# Antibody Fv variants against UPF0235 protein FIV46_04885

The target was UPF0235 protein FIV46_04885 from Alphaproteobacteria.

Target sequence: MTVLIRKTKSSVLLPVRLTPNASKNELGDVERDAAGQQVLKARVTVVPEKGKANKALVKLLSKELGIPASQISVASGATNRNKQIEISGDPDDLFTQITDWMKGRST

Starting Fv, numbered sequentially along each chain: VH: QVQLVQSGAEVKKPGASVKVSCKASGYTFTSYLLNWVRQAPGQGLEWMGEIIPAVGKTYYDEKFQGRVTMTRDTSISTAYMELSRLRSDDTAVYYCARVGGNPNSNFKYWGQGTTVTVSS VL: DIQMTQSPSFLSASVGDRVTITCRASQSIINFLAWYQQKPEKAPKRLIYKASILSSGVPSRFSGSGSGTEFTLTISSLQPEDFATYYCQQFYEKPLTFGQGTKLEIK

Predicted starting complex, target first:
Amino acid sequence: MTVLIRKTKSSVLLPVRLTPNASKNELGDVERDAAGQQVLKARVTVVPEKGKANKALVKLLSKELGIPASQISVASGATNRNKQIEISGDPDDLFTQITDWMKGRST
Amino acid sequence: QVQLVQSGAEVKKPGASVKVSCKASGYTFTSYLLNWVRQAPGQGLEWMGEIIPAVGKTYYDEKFQGRVTMTRDTSISTAYMELSRLRSDDTAVYYCARVGGNPNSNFKYWGQGTTVTVSS
Amino acid sequence: DIQMTQSPSFLSASVGDRVTITCRASQSIINFLAWYQQKPEKAPKRLIYKASILSSGVPSRFSGSGSGTEFTLTISSLQPEDFATYYCQQFYEKPLTFGQGTKLEIK
């Protein structure tokens, strides 16, 4: 299942819906929101104290994607469960890498 | 072949500024981060900051915030680092460096270095 | 900031020796570590990235291992051209930081 990944000149954007205060840190499935847009679900154990949940999300993405945290940021939705995550780097390479990662998660 | 060719050595007095250039060739200039790293005589490597050439966005180490400016001219595939209000402890070799692969801030390609000497 | 501490700072060895250089991070950097070799008056040369991946053109006598906070560079059989200063560098978080270096000299 492919998440809608948008390229910019220097990055890709990955939509994520974050659930803080969960039982474990994990990336979930791609789902459609109410507008029909694809979103990657994520869960983190930290309490929903602003900044801490976003930092935990960045660390989780870094570990799962194999991309250093220095290249991952919350581009929008810092105080919102629905976030746009920006991953800096070559857009074509990143698009391929993240798409391949998503294919490897689903059988 | 990827090459980063830097401008020549500079001798400056305290309080002056220096602008070092780094001309890139052998790859698409806007596709990779460029970084600046310096090394004082007999000392280790010190990261100064990065620039994203496609958009010109920069991030500086706090130590250099307010004194360093990193820019680029995409039409000639050249990056620049300017350091102002120079002090004697700014004497160093200054390197530009390109990341090896996306997305990584580790440096596969390095310029030859530019020696900047600050003395009265 | 993430501090990187190398040991030893100085090492004397003979051609043919196996040598090990260690690098410790003040907090986990997962595997976002690179190793560089630098000879006098030359730019650094990347040897290894992501803790264990050998850069293209680097001899197989070089290897890297470790994760989290402890990392090792090993040279299995020293050659005359291996006498240099070696640096580790984390690229997990900004600011990017280097170890203080290990100077490897001929005995």
């Amino acid at each position: 299942m492919t998440v809608l990944i948008r390229k910019t000149k220097s990055s890709v954007l990955l939509p994520v819906r974050l659930t803080p205060n969960a039982s474990k840190n994990e990336l979930g499935d791609v789902e459609r929101d109410a507008a029909g847009q694809q979103v990657l679900k994520a869960r983190v154990t930290v309490v929903p104290e602003k900044g801490k949940a976003n930092k935990a999300l960045v660390k989780l993405l870094s570990k799962e994607l194999g991309i250093p945290a220095s290249q991952i940021s919350v581009a929008s939705g810092a105080t919102n469960r629905n976030k746009q995550i920006e991953i800096s780097g070559d857009p074509d390479d990143l698009f391929t890498q993240i798409t391949d990662w998503m294919k490897g998660r689903s059988t | 072949q990827v090459q980063l060719v830097q401008s020549g050595a500079e001798v400056k007095k305290p309080g002056a500024s220096v602008k070092v250039s780094c001309k890139a060739s052998g790859y698409t200039f806007t596709s990779y981060l460029l970084n600046w790293v310096r090394q004082a005589p007999g000392q280790g490597l010190e990261w100064m900051g990065e620039i994203i050439p496609a958009v010109g966005k920069t991030y500086y180490d706090e130590k250099f915030q307010g004194r360093v400016t990193m820019t680029r001219d995409t039409s000639i595939s050249t990056a620049y680092m300017e350091l102002s209000r120079l002090r004697s402890d700014d004497t160093a070799v200054y390197y530009c460096a390109r990341v090896g692969g996306n997305p990584n801030s580790n440096f596969k390609y390095w310029g030859q270095g530019t020696t900047v000497t600050v003395s009265s | 900031d993430i501090q990187m501490t190398q040991s030893p700072s100085f090492l004397s060895a003979s051609v043919g020796d196996r040598v090990t250089i260690t690098c410790r991070a003040s907090q986990s950097i997962i595997n976002f570590l690179a190793w560089y070799q630098q000879k006098p008056e030359k730019a650094p040369k990347r040897l290894i990235y992501k803790a264990s991946i050998l850069s293209s053109g680097v001899p197989s006598r070089f290897s890297g291992s470790g994760s989290g906070t402890e990392f090792t560079l090993t040279i299995s059989s020293l050659q005359p051209e291996d006498f240099a200063t070696y640096y580790c560098q984390q690229f997990y978080e900004k600011p990017l930081t280097f170890g203080q270096g290990t100077k490897l000299e001929i005995k």

All structures and outcomes here were computed rather than measured, and real binding may differ.

## Heavy Leu33Phe, Val55Leu and Pro103Asn

The variant combining heavy Leu33Phe, Val55Leu and Pro103Asn outperformed the starting design in silico and became the baseline. In CDR-H1, leucine had only grazed target Gln71, whereas phenylalanine packed against target Ser88. Heavy position 55 in CDR-H2 remained peripheral. In CDR-H3, asparagine lay against target Gly89, giving up proline's contacts with target Ile67, Gln71 and Leu94, and heavy Ser105 lost its hydrogen bond to target Gln71. The new aromatic packing may have helped, but no mutation could be credited individually.

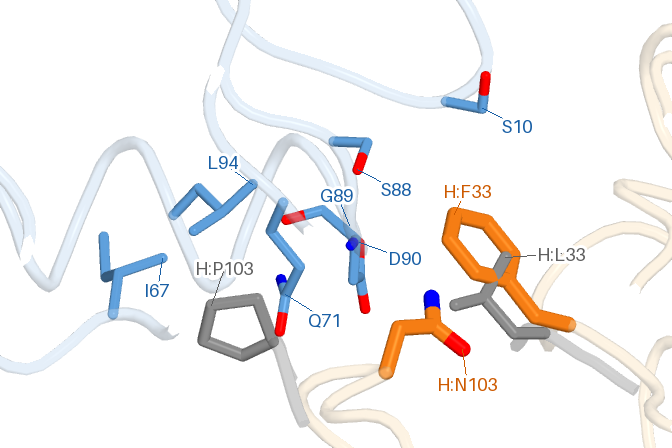
Heavy Pro103Asn and Leu33Phe, with old side chains in gray, new ones in orange and target residues, including Gln71, Ser88 and Gly89, in blue. Each close-up shows one of several predicted models, with close polar atoms joined by dashes; some don't hold up in repeat predictions, and the text doesn't count them.

## Heavy Phe33Thr

Heavy Phe33Thr was strongly disfavored by the calculation. The baseline's ring had rested on target Ser88, but the threonine variant could not be placed reliably on the target. A short, branched side chain probably lacked the reach to replace that packing, and phenylalanine was kept.

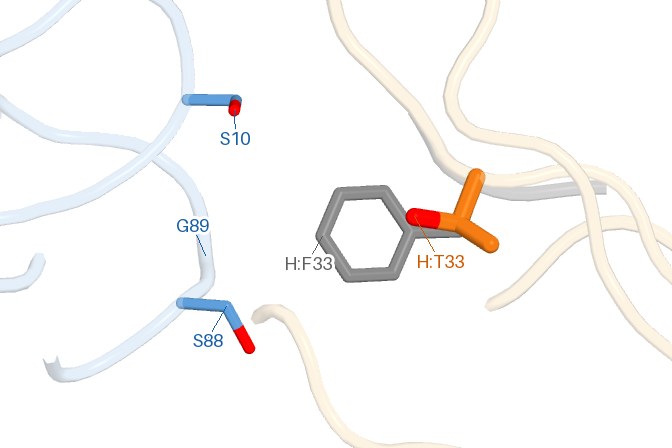
Heavy Phe33Thr superimposed on the baseline pose, with target Ser10, Ser88 and Gly89.

## Heavy Phe33Ser

With heavy Phe33Ser, the Fv was predicted to bind worse, and the baseline stood. Packing against target Ser88 disappeared, and serine found no consistent partner. As with threonine, a small hydroxyl-bearing residue seemed a poor substitute for a broad nonpolar surface.

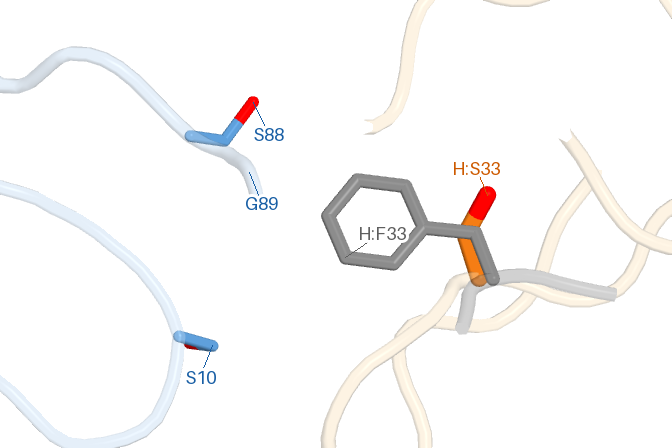
Heavy Phe33Ser beside target Ser10, Ser88 and Gly89.

## Heavy Phe33Tyr and Asn103Ser with light Phe32Val

Together, heavy Phe33Tyr, heavy Asn103Ser and light Phe32Val underperformed by a wide margin in silico and were dropped. In the baseline, heavy Phe33 met target Ser88, heavy Asn103 met target Gly89, and light Phe32 in CDR-L1 covered target Gly66, Ile67 and Pro68. No dependable binding geometry emerged for the variant, and the penalty could not be divided among its mutations.

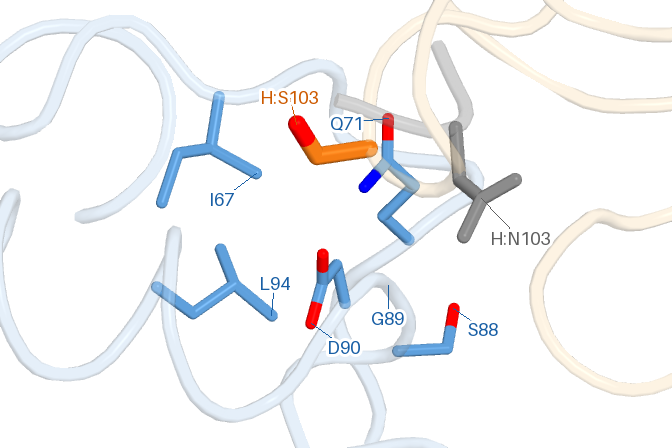
Heavy Asn103Ser superimposed on the baseline pose, with target residues including Gln71, Gly89 and Asp90.

## Light Lys50Gln

Light Lys50Gln, in CDR-L2, was computed to be highly unfavorable. Lysine had donated a hydrogen bond to the backbone of target Gly66, a residue that glutamine only brushed. The shorter, neutral side chain may have suited this loop less well, although the local change did not clearly explain so large a penalty. Lysine stayed.

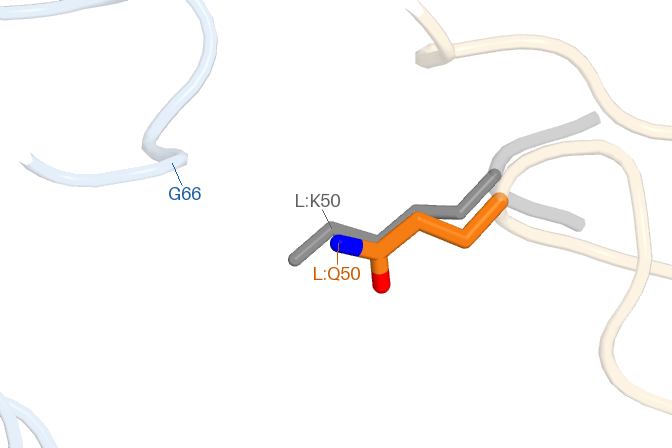
Light Lys50Gln beside target Gly66.

## Heavy Asn104Phe

Heavy Asn104Phe was favored by the calculation and entered the baseline. At this CDR-H3 position, asparagine had packed only against target Pro68, while phenylalanine also reached target Ile67, Gln71 and Leu94. This largely hydrophobic patch plausibly suited a ring better than a polar amide. Elsewhere, heavy Phe33 gained contact with target Gly89, and heavy Ser105 recovered its hydrogen bond to target Gln71. Light Lys50 lost its bond to target Gly66, suggesting that this bond was not itself essential.

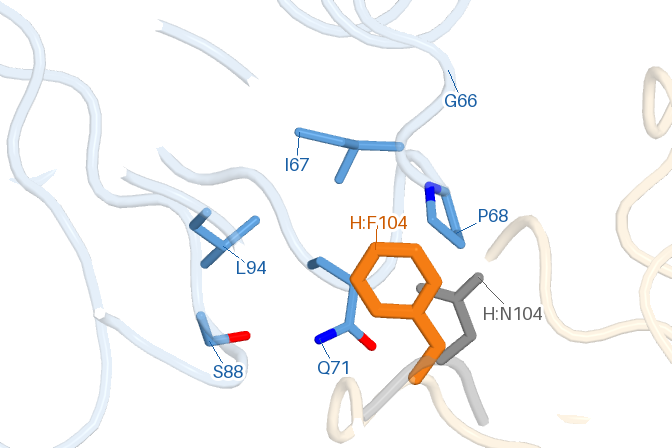
Heavy Asn104Phe among target residues including Ile67, Pro68, Gln71 and Leu94.

## Heavy Ala54Tyr and Ser105Gln with light Glu93Gln

A variant carrying heavy Ala54Tyr, heavy Ser105Gln and light Glu93Gln was predicted to bind much worse than the baseline and was set aside. The CDR-H2 tyrosine leaned on target Lys9, which alanine had scarcely reached, but heavy Gln105 did not preserve serine's hydrogen bond to target Gln71. Light position 93 in CDR-L3 stayed in marginal contact with target Ser70. A longer residue at heavy 105 may have fitted poorly, though its effect was not isolated.

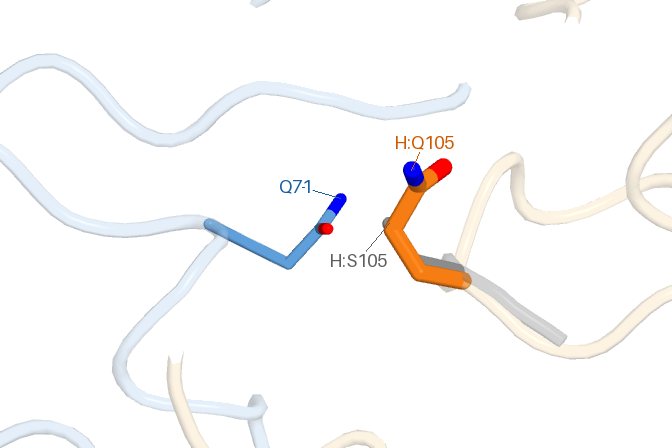
Heavy Ser105Gln beside target Gln71.

## Heavy Asn102Lys and Asn103Lys with light Lys94His

The combination of heavy Asn102Lys, heavy Asn103Lys and light Lys94His was heavily disfavored by the calculation and was not retained. In CDR-H3, heavy Lys102 traded a backbone hydrogen bond with target Asp90 for packing and a salt bridge there. Heavy Lys103 kept a backbone bond to target Gln71 but left target Gly89 and bonded to target Gln97. Light His94, in CDR-L3, contacted target Ser70 as lysine had.

Although light Ile30 gained contact with target Ser62, hydrogen bonds were lost between heavy Ser105 and target Gln71 and between light Phe91 and target Ser70. The new charge pair apparently could not offset the wider rearrangement.

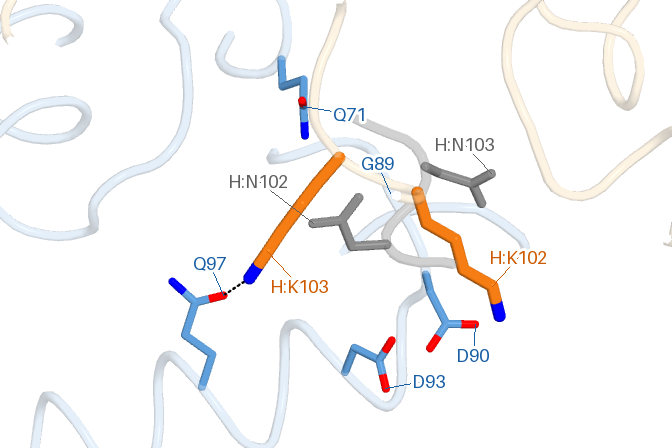
Heavy Asn102Lys and Asn103Lys with target Gln71, Gly89, Asp90, Asp93 and Gln97.

## Heavy Phe104Ala

Heavy Phe104Ala underperformed the baseline in silico. Alanine still touched target Pro68 but no longer packed against target Ile67, Gln71 or Leu94. Target Gln71 also exchanged its hydrogen bond with heavy Ser105 for one with the heavy Asn102 backbone. Together with the earlier asparagine, this pointed to a benefit from hydrophobic bulk, and phenylalanine remained.

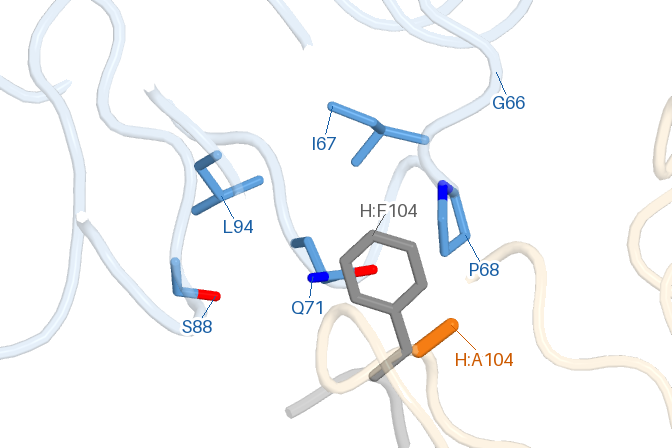
Heavy Phe104Ala among target residues including Ile67, Pro68, Gln71 and Leu94.

## Heavy Phe33Arg

For heavy Phe33Arg, the computed effect was very unfavorable, leaving the baseline unchanged. Arginine lay against target Gln71 instead of target Ser88 and Gly89, and the bond from heavy Ser105 to target Gln71 was lost. Size alone therefore seemed insufficient, as a flexible, charged side chain did not reproduce the ring's packing.

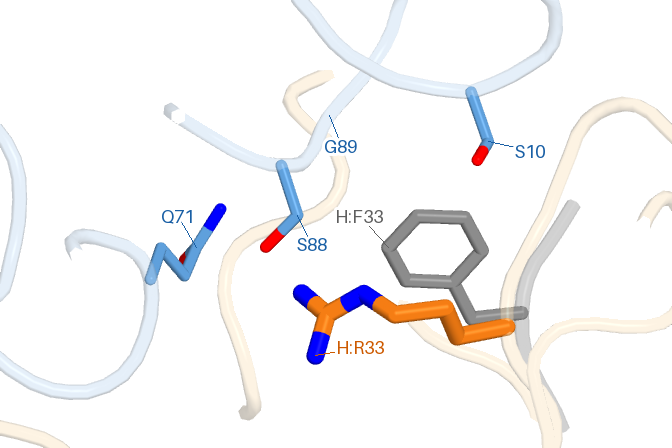
Heavy Phe33Arg with target Ser10, Gln71, Ser88 and Gly89.

## Heavy Gly101His with light Phe32His and Glu93Ser

Introducing heavy Gly101His, light Phe32His and light Glu93Ser gave a variant predicted to bind far worse, and it was discarded. Heavy Gly101 in CDR-H3 had skimmed target Asp90 and Asp93, and light Glu93 had hardly met target Ser70, whereas light Phe32 had spanned target Gly66 to Pro68. A more polar ring over that loop may have been costly, but the variant's placement was too uncertain for contacts to explain the result.

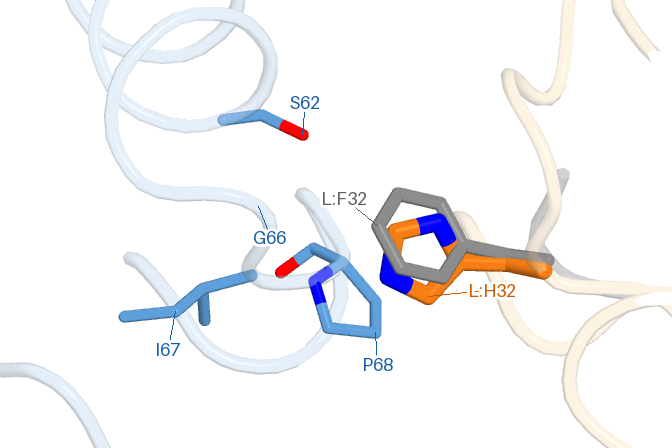
Light Phe32His superimposed on the baseline pose, with target Ser62, Gly66, Ile67 and Pro68.

## Heavy Ser105Pro

Heavy Ser105Pro was strongly favored by the calculation and was carried into the baseline. Proline replaced serine's hydrogen bond to target Gln71 with packing, and neighboring CDR-H3 contacts shifted. Heavy Asn102 bonded to target Gln71 through its backbone and took over contact with target Gly89 from heavy Asn103, which now bonded to the backbone of target Asp90. Heavy Phe33 lost its packing with target Ser88, as did heavy Phe104 with target Ile67. Because proline restricts the backbone, it may have held the loop in a shape suited to the target.

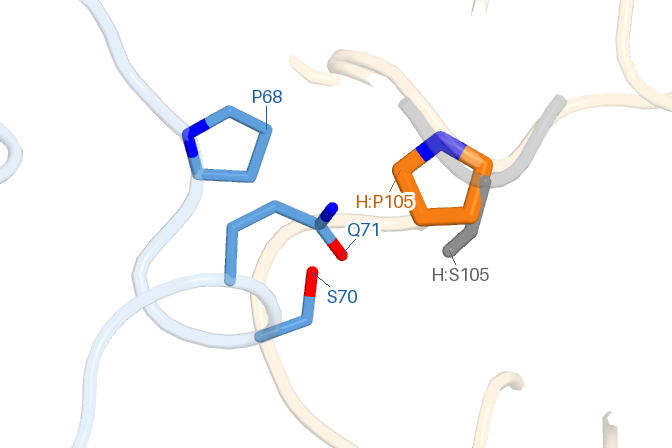
Heavy Ser105Pro beside target Pro68, Ser70 and Gln71.

## Heavy Asn102Leu

Heavy Asn102Leu was computed to be unfavorable and was not adopted. Leucine packed against target Asp93 and Leu94 and made a main-chain hydrogen bond with target Asp90, abandoning asparagine's contacts with target Gln71 and Gly89. Heavy Asn103 picked up those partners but lost target Asp90 and Leu94, while heavy Phe104 regained target Ile67. The added hydrophobic contact seemed to be worth less than the polar arrangement it displaced.

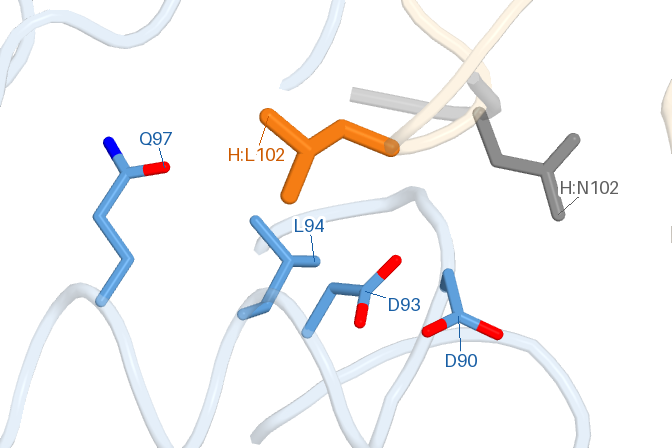
Heavy Asn102Leu with target Asp90, Asp93, Leu94 and Gln97, the baseline Fv superimposed on the variant's pose.

## Light Phe32Val

On its own, light Phe32Val greatly underperformed in silico, so phenylalanine was kept. Without the ring that had covered target Gly66, Ile67 and Pro68, the Fv had no well-defined position on the target. Valine is also nonpolar, which suggested that this loop called for a broad, flat side chain as well as hydrophobicity.

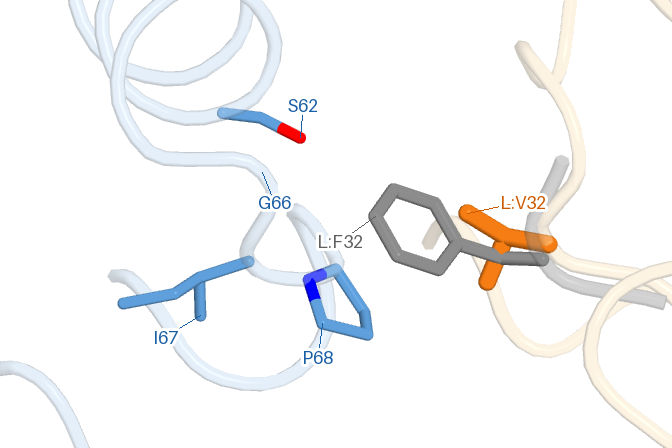
Light Phe32Val with target Ser62, Gly66, Ile67 and Pro68.

## Light Phe91Leu

Light Phe91Leu, in CDR-L3, made predicted binding much worse and was rejected. The backbone hydrogen bond to target Ser70 survived, but packing against target Pro68 did not, and heavy Phe33 lost contact with target Ser10. Aromatic faces often pair well with proline rings, an interaction that leucine probably could not replace.

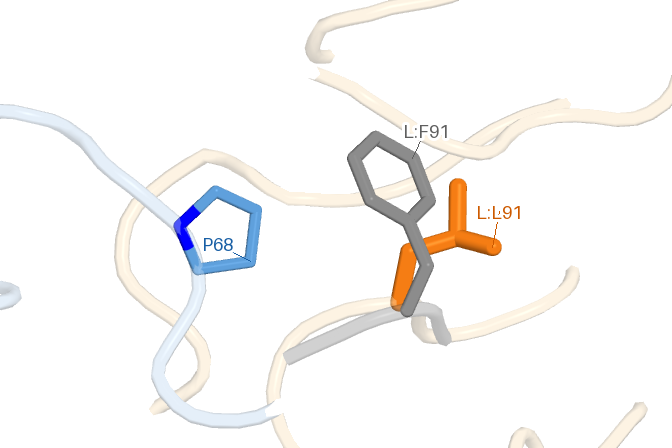
Light Phe91Leu beside target Pro68.

## Heavy Phe33Ala

Heavy Phe33Ala was disfavored by the calculation, and the baseline was retained. Phenylalanine had contacted target Ser10 and Gly89, whereas alanine made no persistent contact. Heavy Leu55 also came away from target Lys9, and heavy Asn102 ceded target Gln71 and Gly89 to heavy Asn103, although heavy Phe104 regained target Ile67. The ring thus appeared both to pack directly and to help position neighboring loops.

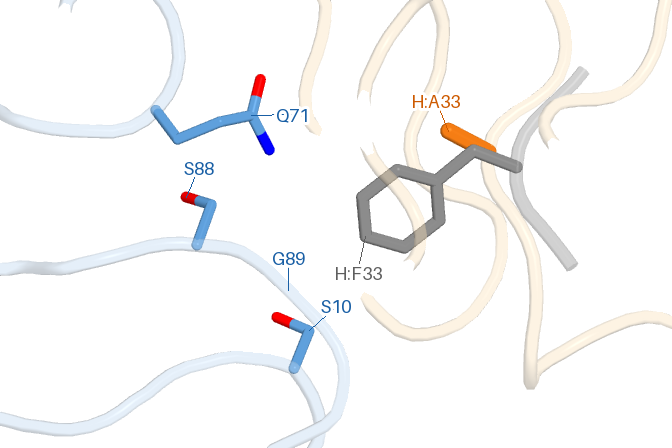
Heavy Phe33Ala with target Ser10, Gln71, Ser88 and Gly89.

## Heavy Leu33Phe, Val55Leu, Pro103Asn, Asn104Phe and Ser105Pro combined

The best design overall carried these heavy-chain mutations and an unchanged light chain. It was predicted to bind far better than the starting Fv, with a confidently modelled interface.

Final Fv: VH: QVQLVQSGAEVKKPGASVKVSCKASGYTFTSYFLNWVRQAPGQGLEWMGEIIPALGKTYYDEKFQGRVTMTRDTSISTAYMELSRLRSDDTAVYYCARVGGNNFPNFKYWGQGTTVTVSS VL: DIQMTQSPSFLSASVGDRVTITCRASQSIINFLAWYQQKPEKAPKRLIYKASILSSGVPSRFSGSGSGTEFTLTISSLQPEDFATYYCQQFYEKPLTFGQGTKLEIK

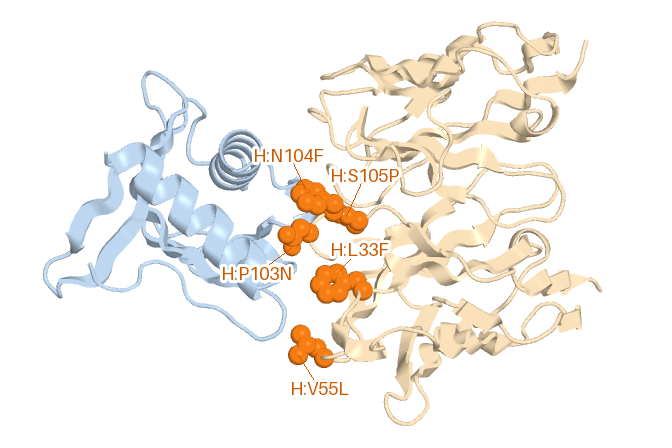
The final complex, with the target in pale blue, the Fv in pale orange and side chains differing from the start as orange spheres.

## What the predictions favored

The predictions favored aromatic side chains around target Pro68, supplied by light Phe32, light Phe91 and heavy Phe104, and a further ring at heavy 33 against target Ser10 and Gly89. CDR-L3 added backbone hydrogen bonds, from light Phe91 to target Ser70 and from light Tyr92 to target Ala69 and Ser70. Light Ile30, light Lys94 and heavy Leu55 met target Lys63, Ser70 and Lys9, respectively, but none was varied alone.

In CDR-H3, the calculation preferred proline at heavy 105 against target Gln71 and asparagine over leucine at heavy 102, with heavy Asn103 bonding to the target Asp90 backbone. In CDR-L2, it preferred lysine to glutamine at light 50. The predictions argued against replacing the interface phenylalanines with smaller, polar or charged residues, and against adding a salt bridge or hydrophobic contact at the expense of the hydrogen bonds already arranged around target Ser70, Gln71 and Asp90.